The target was riboflavin kinase from the Microgenomates group, possibly a single domain of it.

Target sequence: MINRWFREKVVKGDGSGKKIGFPTLNLDKQKLEGKIKEGIYACLVRYKKKVYPGVLFYGPRLVKRESHNVLEIYVIDFDKNIYGRKIEYKVKNFIRKVKNFKGTKELREEIAKDVAKTLKLLTNTKV

Starting minibinder sequence: DFAELVEFFKREGMYADAVYLAQVAEGSPEEQRRVLRVAREAARAYREGRISSEELREILEREAAR

Computed backbone of the complex, before any changes:
């Protein structure tokens, strides 16, 4: 697992995560491409010196016609409009492979599980 | 004791603060003592109604920025 902070500008996405209750930051993938496999990861996000837990999506969108990967982060406990501003992120734990879902209900449920696992992993005070 | 504080902040939905405290629990003894003292007092003040949830989060945010 790579162990460094990446700094990226938040760019406009299509808003699909917002529709299911998990708005995401869309980021340029270039610095991360080739360094991690496709999947869902626990991550840390830093903005104005404060660190937040995040769920990182790296892989193709559900649309099978698009073969290129995108990089999106749902930042937990974060309610700020920062389009056009920069954030830092650090990749932590691999959670699962990218999946296709039958509908928004199944997608929403799986993301809620990803959030719960992310919080458990990032707030473990053992060791 | 950081485990109790981390769980408190998680229950309050203050996940960024819970993550911060979990990170400090793995840090230096000096940082641990400093942050634990501040976080315990702030959490107590909040439970006793002496400060708001916003004030509690601001206190932890200032501590994290040091």
């Amino acid at each position: 697992m790579i162990n460094r902070w990446f700094r990226e500008k938040v760019v406009k996405g299509d808003g699909s995560g917002k529709k299911i209750g998990f708005p995401t930051l869309n980021l340029d993938k270039q610095k991360l491409e080739g360094k991690i496999k496709e999947g869902i990861y626990a991550c840390l996000v830093r903005y104005k010196k404060k660190v937040y837990p995040g769920v990182l999506f790296y892989g193709p969108r559900l649309v099978k016609r698009e073969s290129h990967n995108v990089l999106e982060i749902y930042v937990i406990d974060f309610d700020k409009n920062i389009y056009g501003r920069k954030i830092e992120y650090k990749v932590k734990n691999f959670i699962r492979k990218v999946k296709n879902f039958k509908g928004t209900k199944e997608l929403r449920e799986e993301i809620a599980k990803d959030v719960a696992k992310t919080l458990k992993l990032l707030t473990n005070t053992k060791v | 004791d950081f485990a109790e504080l981390v769980e408190f902040f998680k229950r309050e939905g203050m996940y960024a603060d819970a993550v911060y405290l979990a990170q400090v629990a793995e840090g230096s003894p000096e940082e641990q003592r400093r942050v634990l003292r501040v976080a315990r007092e702030a959490a107590r003040a909040y439970r006793e109604g002496r400060i708001s949830s916003e004030e509690l989060r601001e206190i932890l945010e200032r501590e994290a920025a040091r």

All structures and effects on binding were computed with a model rather than measured.

In the first round, when the binder received glutamine in place of Val6 and phenylalanine in place of Tyr15, predicted binding weakened greatly. Val6 had rested against target Thr123, while Tyr15 had lain against target Ile76, Asp77 and Leu119, with a backbone hydrogen bond to Asp77. The variant could not be placed reliably, and either change might have been responsible.

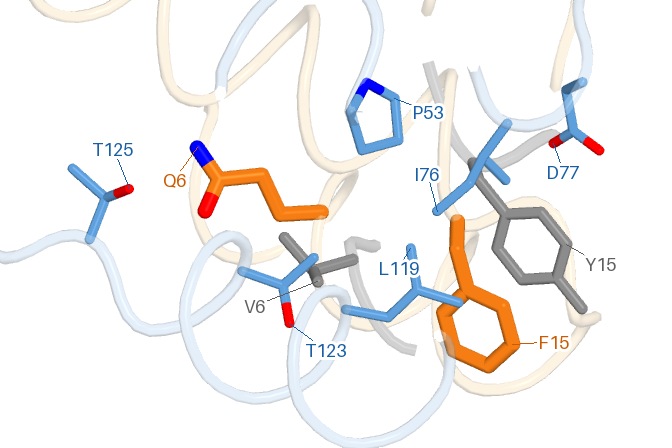
Glutamine in place of Val6 and phenylalanine in place of Tyr15 near target Ile76, Asp77, Leu119 and Thr123, with old side chains gray, new ones orange and target residues blue. In every panel, a dashed line is a polar contact in that particular model; the discussion ignores those that don't recur across predictions.

Round two tested leucine in place of Ala18, which badly hurt predicted binding. This alanine in the binder's second helix had only grazed target Thr123. No dependable complex emerged, perhaps because the site tolerated little departure from alanine's compact methyl group.

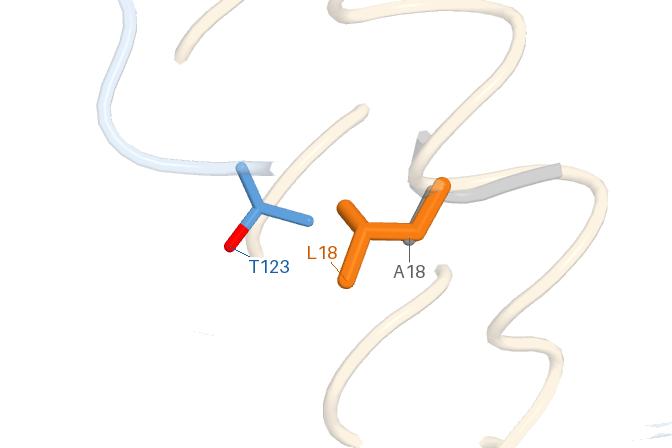
Leucine in place of Ala18, beside target Thr123.

Glutamate in place of Ala18, with glycine in place of Ala25, gave a far worse predicted binder. The changes put a charge near target Thr123 and removed a methyl group that had met target Thr125. Glycine also tends to loosen helices, but the docking was too uncertain to suggest which change mattered.

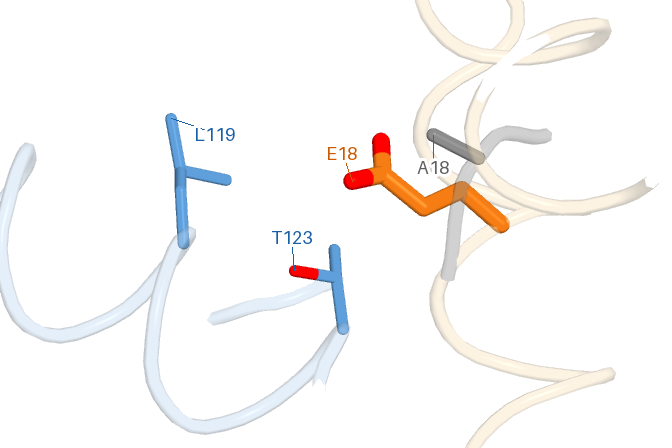
Glutamate in place of Ala18, near target Leu119 and Thr123.

With serine in place of Asp17, predicted binding suffered. The aspartate had formed a salt bridge with target Lys50, despite lying near the like charge of target Asp77. Serine made no lasting contact, and a new bridge from binder Glu61 to Lys50 apparently did not compensate.

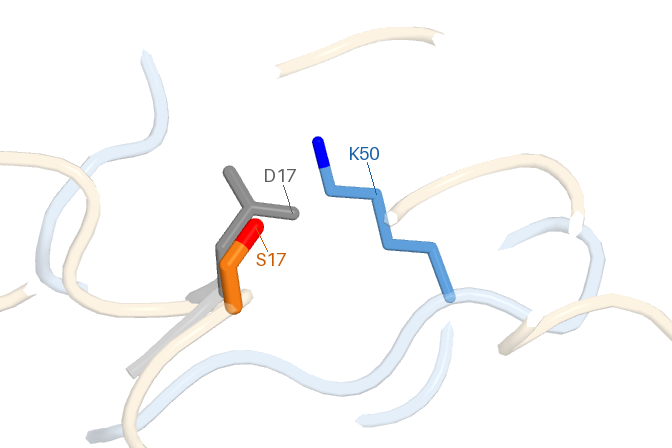
Serine in place of Asp17, near target Lys50.

When glutamine was introduced in place of Asp17, modelled binding again weakened. This longer neutral side chain also failed to engage the target, and binder Glu61 again paired with target Lys50. The two results suggested that position 17 needed negative charge rather than polarity alone.

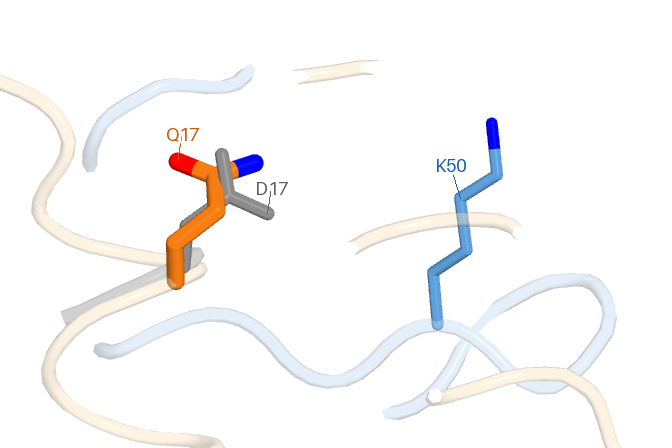
Glutamine in place of Asp17, near target Lys50.

Round six evaluated alanine in place of Val19, which severely hurt predicted binding. Valine, in the second helix, had nestled against target Pro53, and the variant found no convincing position on the target. A snug nonpolar fit against the proline ring was probably important.

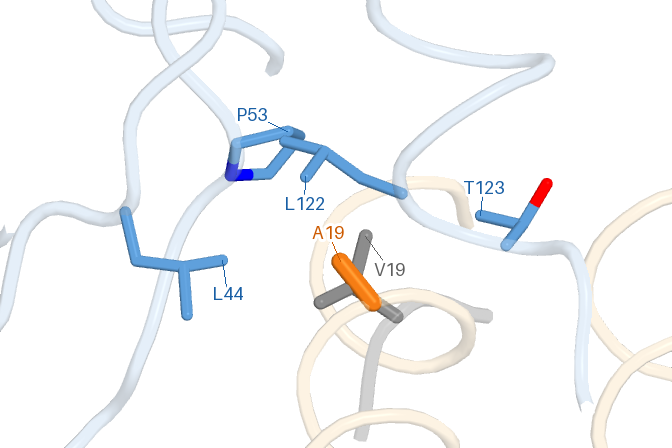
Alanine in place of Val19, near target Leu44, Pro53, Leu122 and Thr123.

Glutamine in place of Glu26 produced a better predicted binder, which became the current lead. Glutamate, late in the second helix, had only brushed target Asn124 and Lys126, whereas glutamine hydrogen-bonded to the backbone of Asn124. An amide can donate hydrogen bonds, unlike a carboxylate, which plausibly suited this loop's backbone.

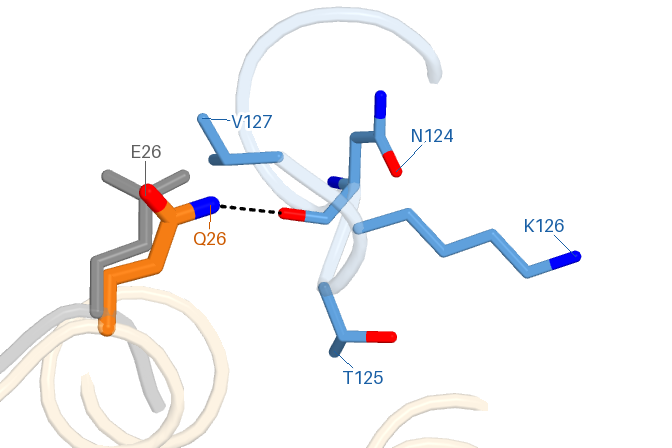
Glutamine in place of Glu26, beside target Asn124 through Val127.

As for glutamate in place of Arg44, predicted binding was essentially unaffected, and the change was not kept. Neither residue at this third-helix position held a contact with the target, which probably explained why reversing the charge mattered little.

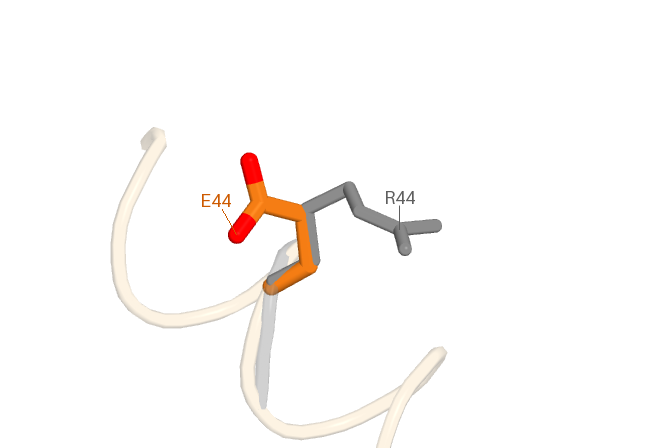
Glutamate in place of Arg44, with no target residue close enough to show.

When isoleucine was put in place of Ala16, computed binding fell sharply. Alanine had sat against target Tyr52 and made a backbone hydrogen bond to target Asp77. Isoleucine touched Lys50, Tyr52 and Asp77 but lost that bond, while binder Tyr15 lost its own bond to Asp77 and its packing against Ile76 and Asp77. The branched side chain seemed to wedge the partners apart.

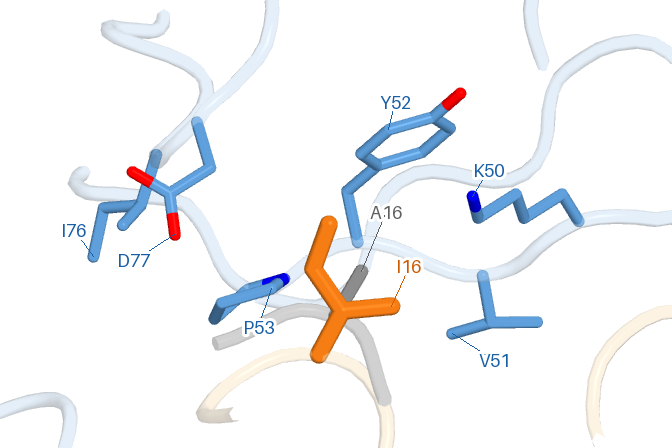
Isoleucine in place of Ala16, near target Lys50, Tyr52, Ile76 and Asp77.

Round ten combined lysine in place of Asp17, tyrosine in place of Val19 and histidine in place of Gln23, which greatly hurt predicted binding. No reliable arrangement was found. Lysine might have repelled target Lys50, and tyrosine might have crowded target Pro53, while Gln23 had only skimmed target Leu44 and Val51. The three effects could not be separated.

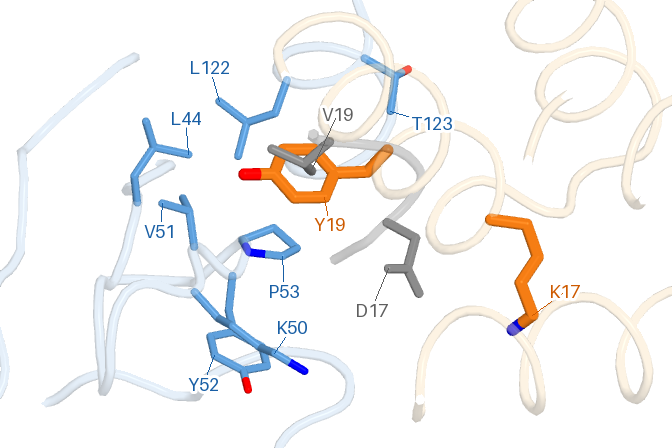
Tyrosine in place of Val19 and lysine in place of Asp17, near target Lys50, Tyr52 and Pro53.

Alanine in place of Lys10, serine in place of Ala18 and valine in place of Ile59 yielded a much poorer predicted binder, with uncertain placement. Lys10, in the first helix, had both packed against and hydrogen-bonded to target Thr123. Its removal was a plausible cause, though Ala18 had already appeared sensitive and Ile59, which lacked target contacts, might have supported the fold.

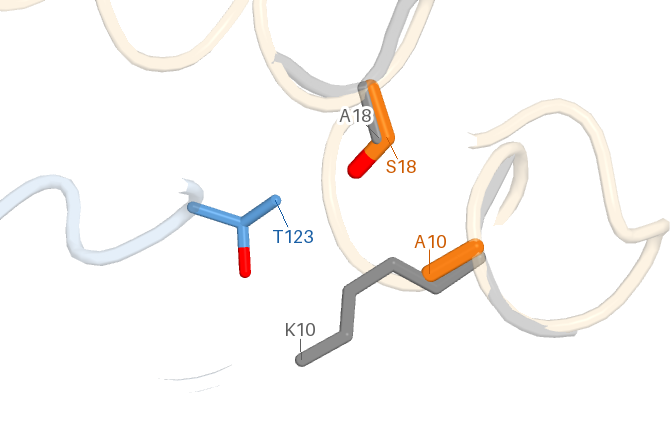
Alanine in place of Lys10 and serine in place of Ala18 near target Thr123, with the variant overlaid on the earlier design's pose.

With lysine in place of Gly13, proline in place of Ser28 and valine in place of Leu60, predicted binding improved, and all three entered the current lead. Loop position 13 still only grazed target Asp77, and the other two made no persistent contact. The salt bridge to target Lys50 passed from binder Asp17 to Glu61, but the contacts did not explain the gain.

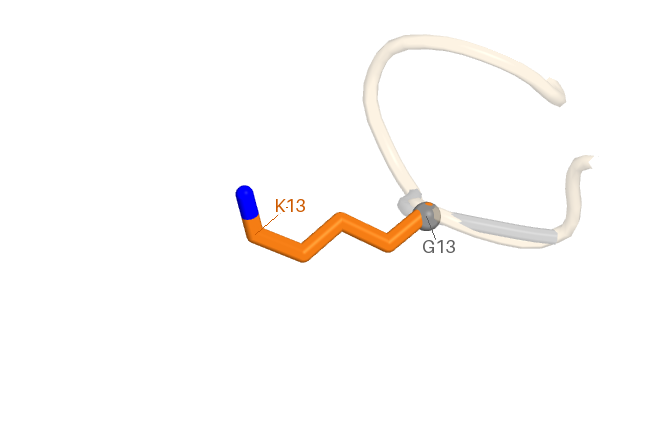
Lysine in place of Gly13, with no target residue close enough to show.

When leucine was introduced in place of Phe2 and glycine in place of Lys13, modelled binding stayed about the same, so the current lead stood. Position 2 lost its faint touch on target Thr125, which binder Ala3 now met, and Glu61 lost its bridge to target Lys50. Unless the changes offset each other, Lys13 had contributed little to the preceding gain.

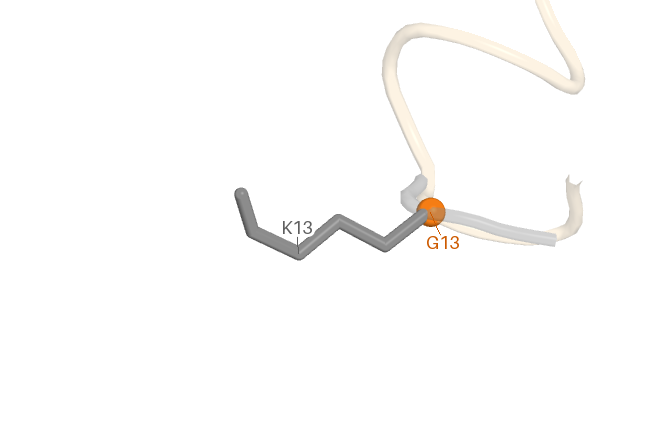
Glycine in place of Lys13, with no target residue near enough to draw.

Round fourteen evaluated valine in place of Ala39 and aspartate in place of Glu61, which helped predicted binding and were both carried forward. Position 39 remained out of contact. In the fourth helix, the shorter Asp61 preserved the packing and salt bridge with target Lys50, and binder Asp17 regained its own bridge. Two carboxylates sharing the lysine might have explained the gain, although neither change was tested alone.

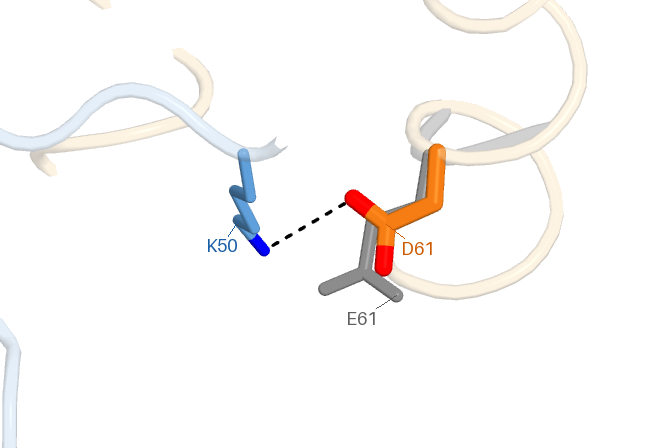
Aspartate in place of Glu61, beside target Lys50.

Arginine in place of Tyr15, with isoleucine in place of Asp17, made a far weaker predicted binder. Arginine formed a salt bridge with target Asp77 and still reached Leu119, but lost the Ile76 contact and the backbone hydrogen bond. Isoleucine gave up the bridge to target Lys50, and binder Gln26 lost a hydrogen bond to the target's Lys126 backbone. The new charge pair apparently could not repay these losses.

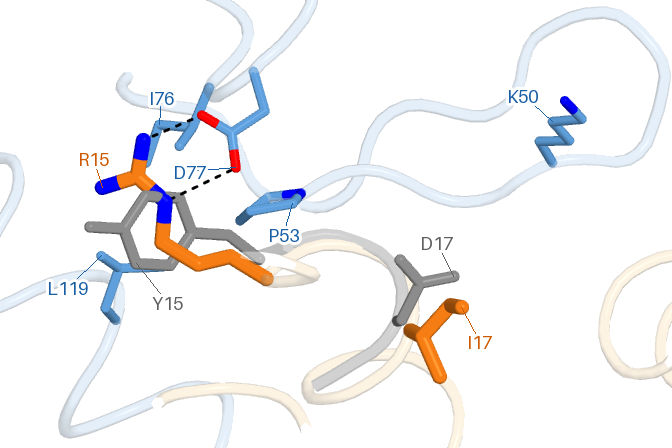
Arginine in place of Tyr15 and isoleucine in place of Asp17, near target Lys50, Ile76, Asp77 and Leu119.

With alanine in place of Met14, predicted binding declined. Both residues only brushed target Asp77, so the contacts offered no explanation. Methionine might have steadied the binder loop leading into Tyr15.

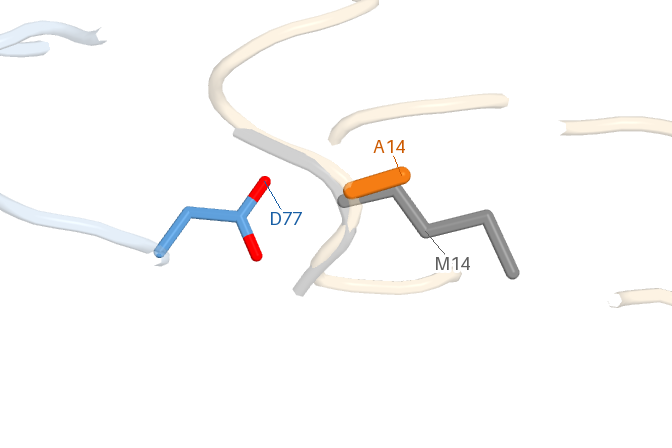
Alanine in place of Met14, near target Asp77.

When arginine was placed instead of Val6 and asparagine instead of Asp17, computed binding dropped steeply. Arginine kept the contact with target Thr125 but traded packing on Thr123 for a hydrogen bond to its backbone, while binder Ala18 settled against Thr123. Asparagine scarcely reached target Lys50, and binder Gln26 lost its bonds to the backbone of target Asn124 and Lys126. Both ends of the interface were disturbed, so neither change could be singled out.

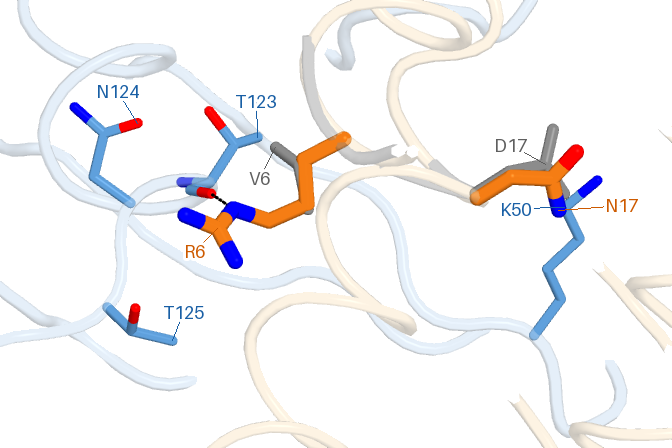
Arginine in place of Val6 and asparagine in place of Asp17, near target Lys50, Thr123, Asn124 and Thr125.

Round eighteen tested leucine in place of Phe2 and leucine in place of Arg57, which hurt predicted binding. Binder Ala3 again took over at target Thr125. Leu57 lost arginine's salt bridge to target Asp77, along with its unfavorable proximity to target Lys50. Because Leu2 had earlier appeared in a neutral variant, the lost bridge was the likelier cause.

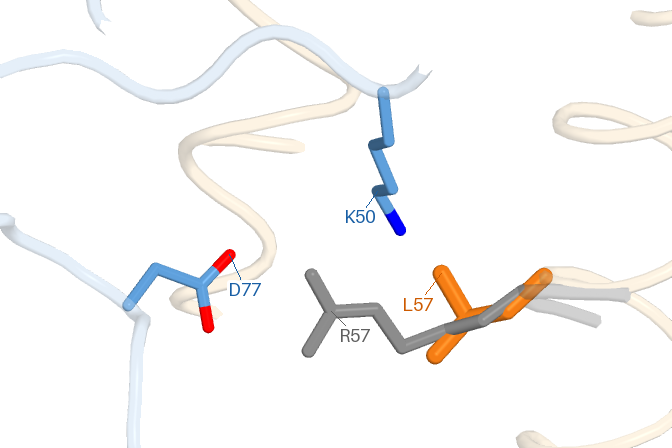
Leucine in place of Arg57, near target Lys50 and Asp77.

The best design was the lead from round fourteen, predicted to bind far better than the start and with a confidently modelled interface. It carried Lys13, Gln26, Pro28, Val39, Val60 and Asp61.

Final sequence: DFAELVEFFKREKMYADAVYLAQVAQGPPEEQRRVLRVVREAARAYREGRISSEELREIVDREAAR

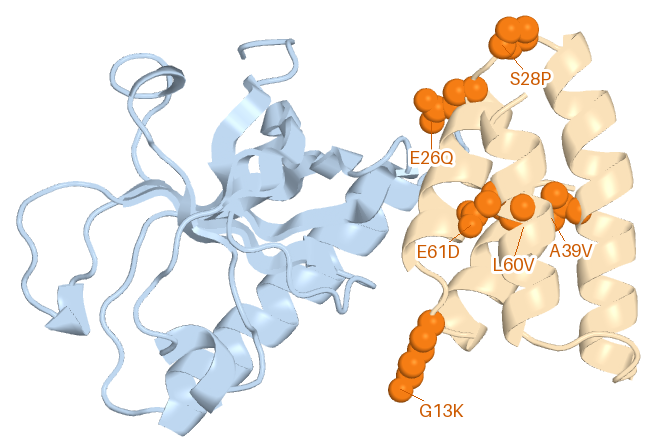
The final complex, with the target pale blue, the binder pale orange and side chains that differ from the start as orange spheres.

The predictions favored a binder that matched the target's neighboring charges, with aspartates at 17 and 61 facing Lys50 and arginine at 57 facing Asp77. They favored valine at 19 against target Pro53, alanine at 16 and 18, methionine at 14, and glutamine at 26 to bond with the backbone of target Asn124 and Lys126. Binder Tyr15 covered target Ile76 and Leu119 and, like Ala16, made a backbone hydrogen bond to Asp77. Binder Val6, Lys10, Ala22 and Ala25 lined target Thr123 and Thr125, although none of these, nor Tyr15, was changed alone. The predictions disfavored added bulk at 16 or 18, a smaller side chain at 19, and removal of the charge at 17 or, less certainly, at 57.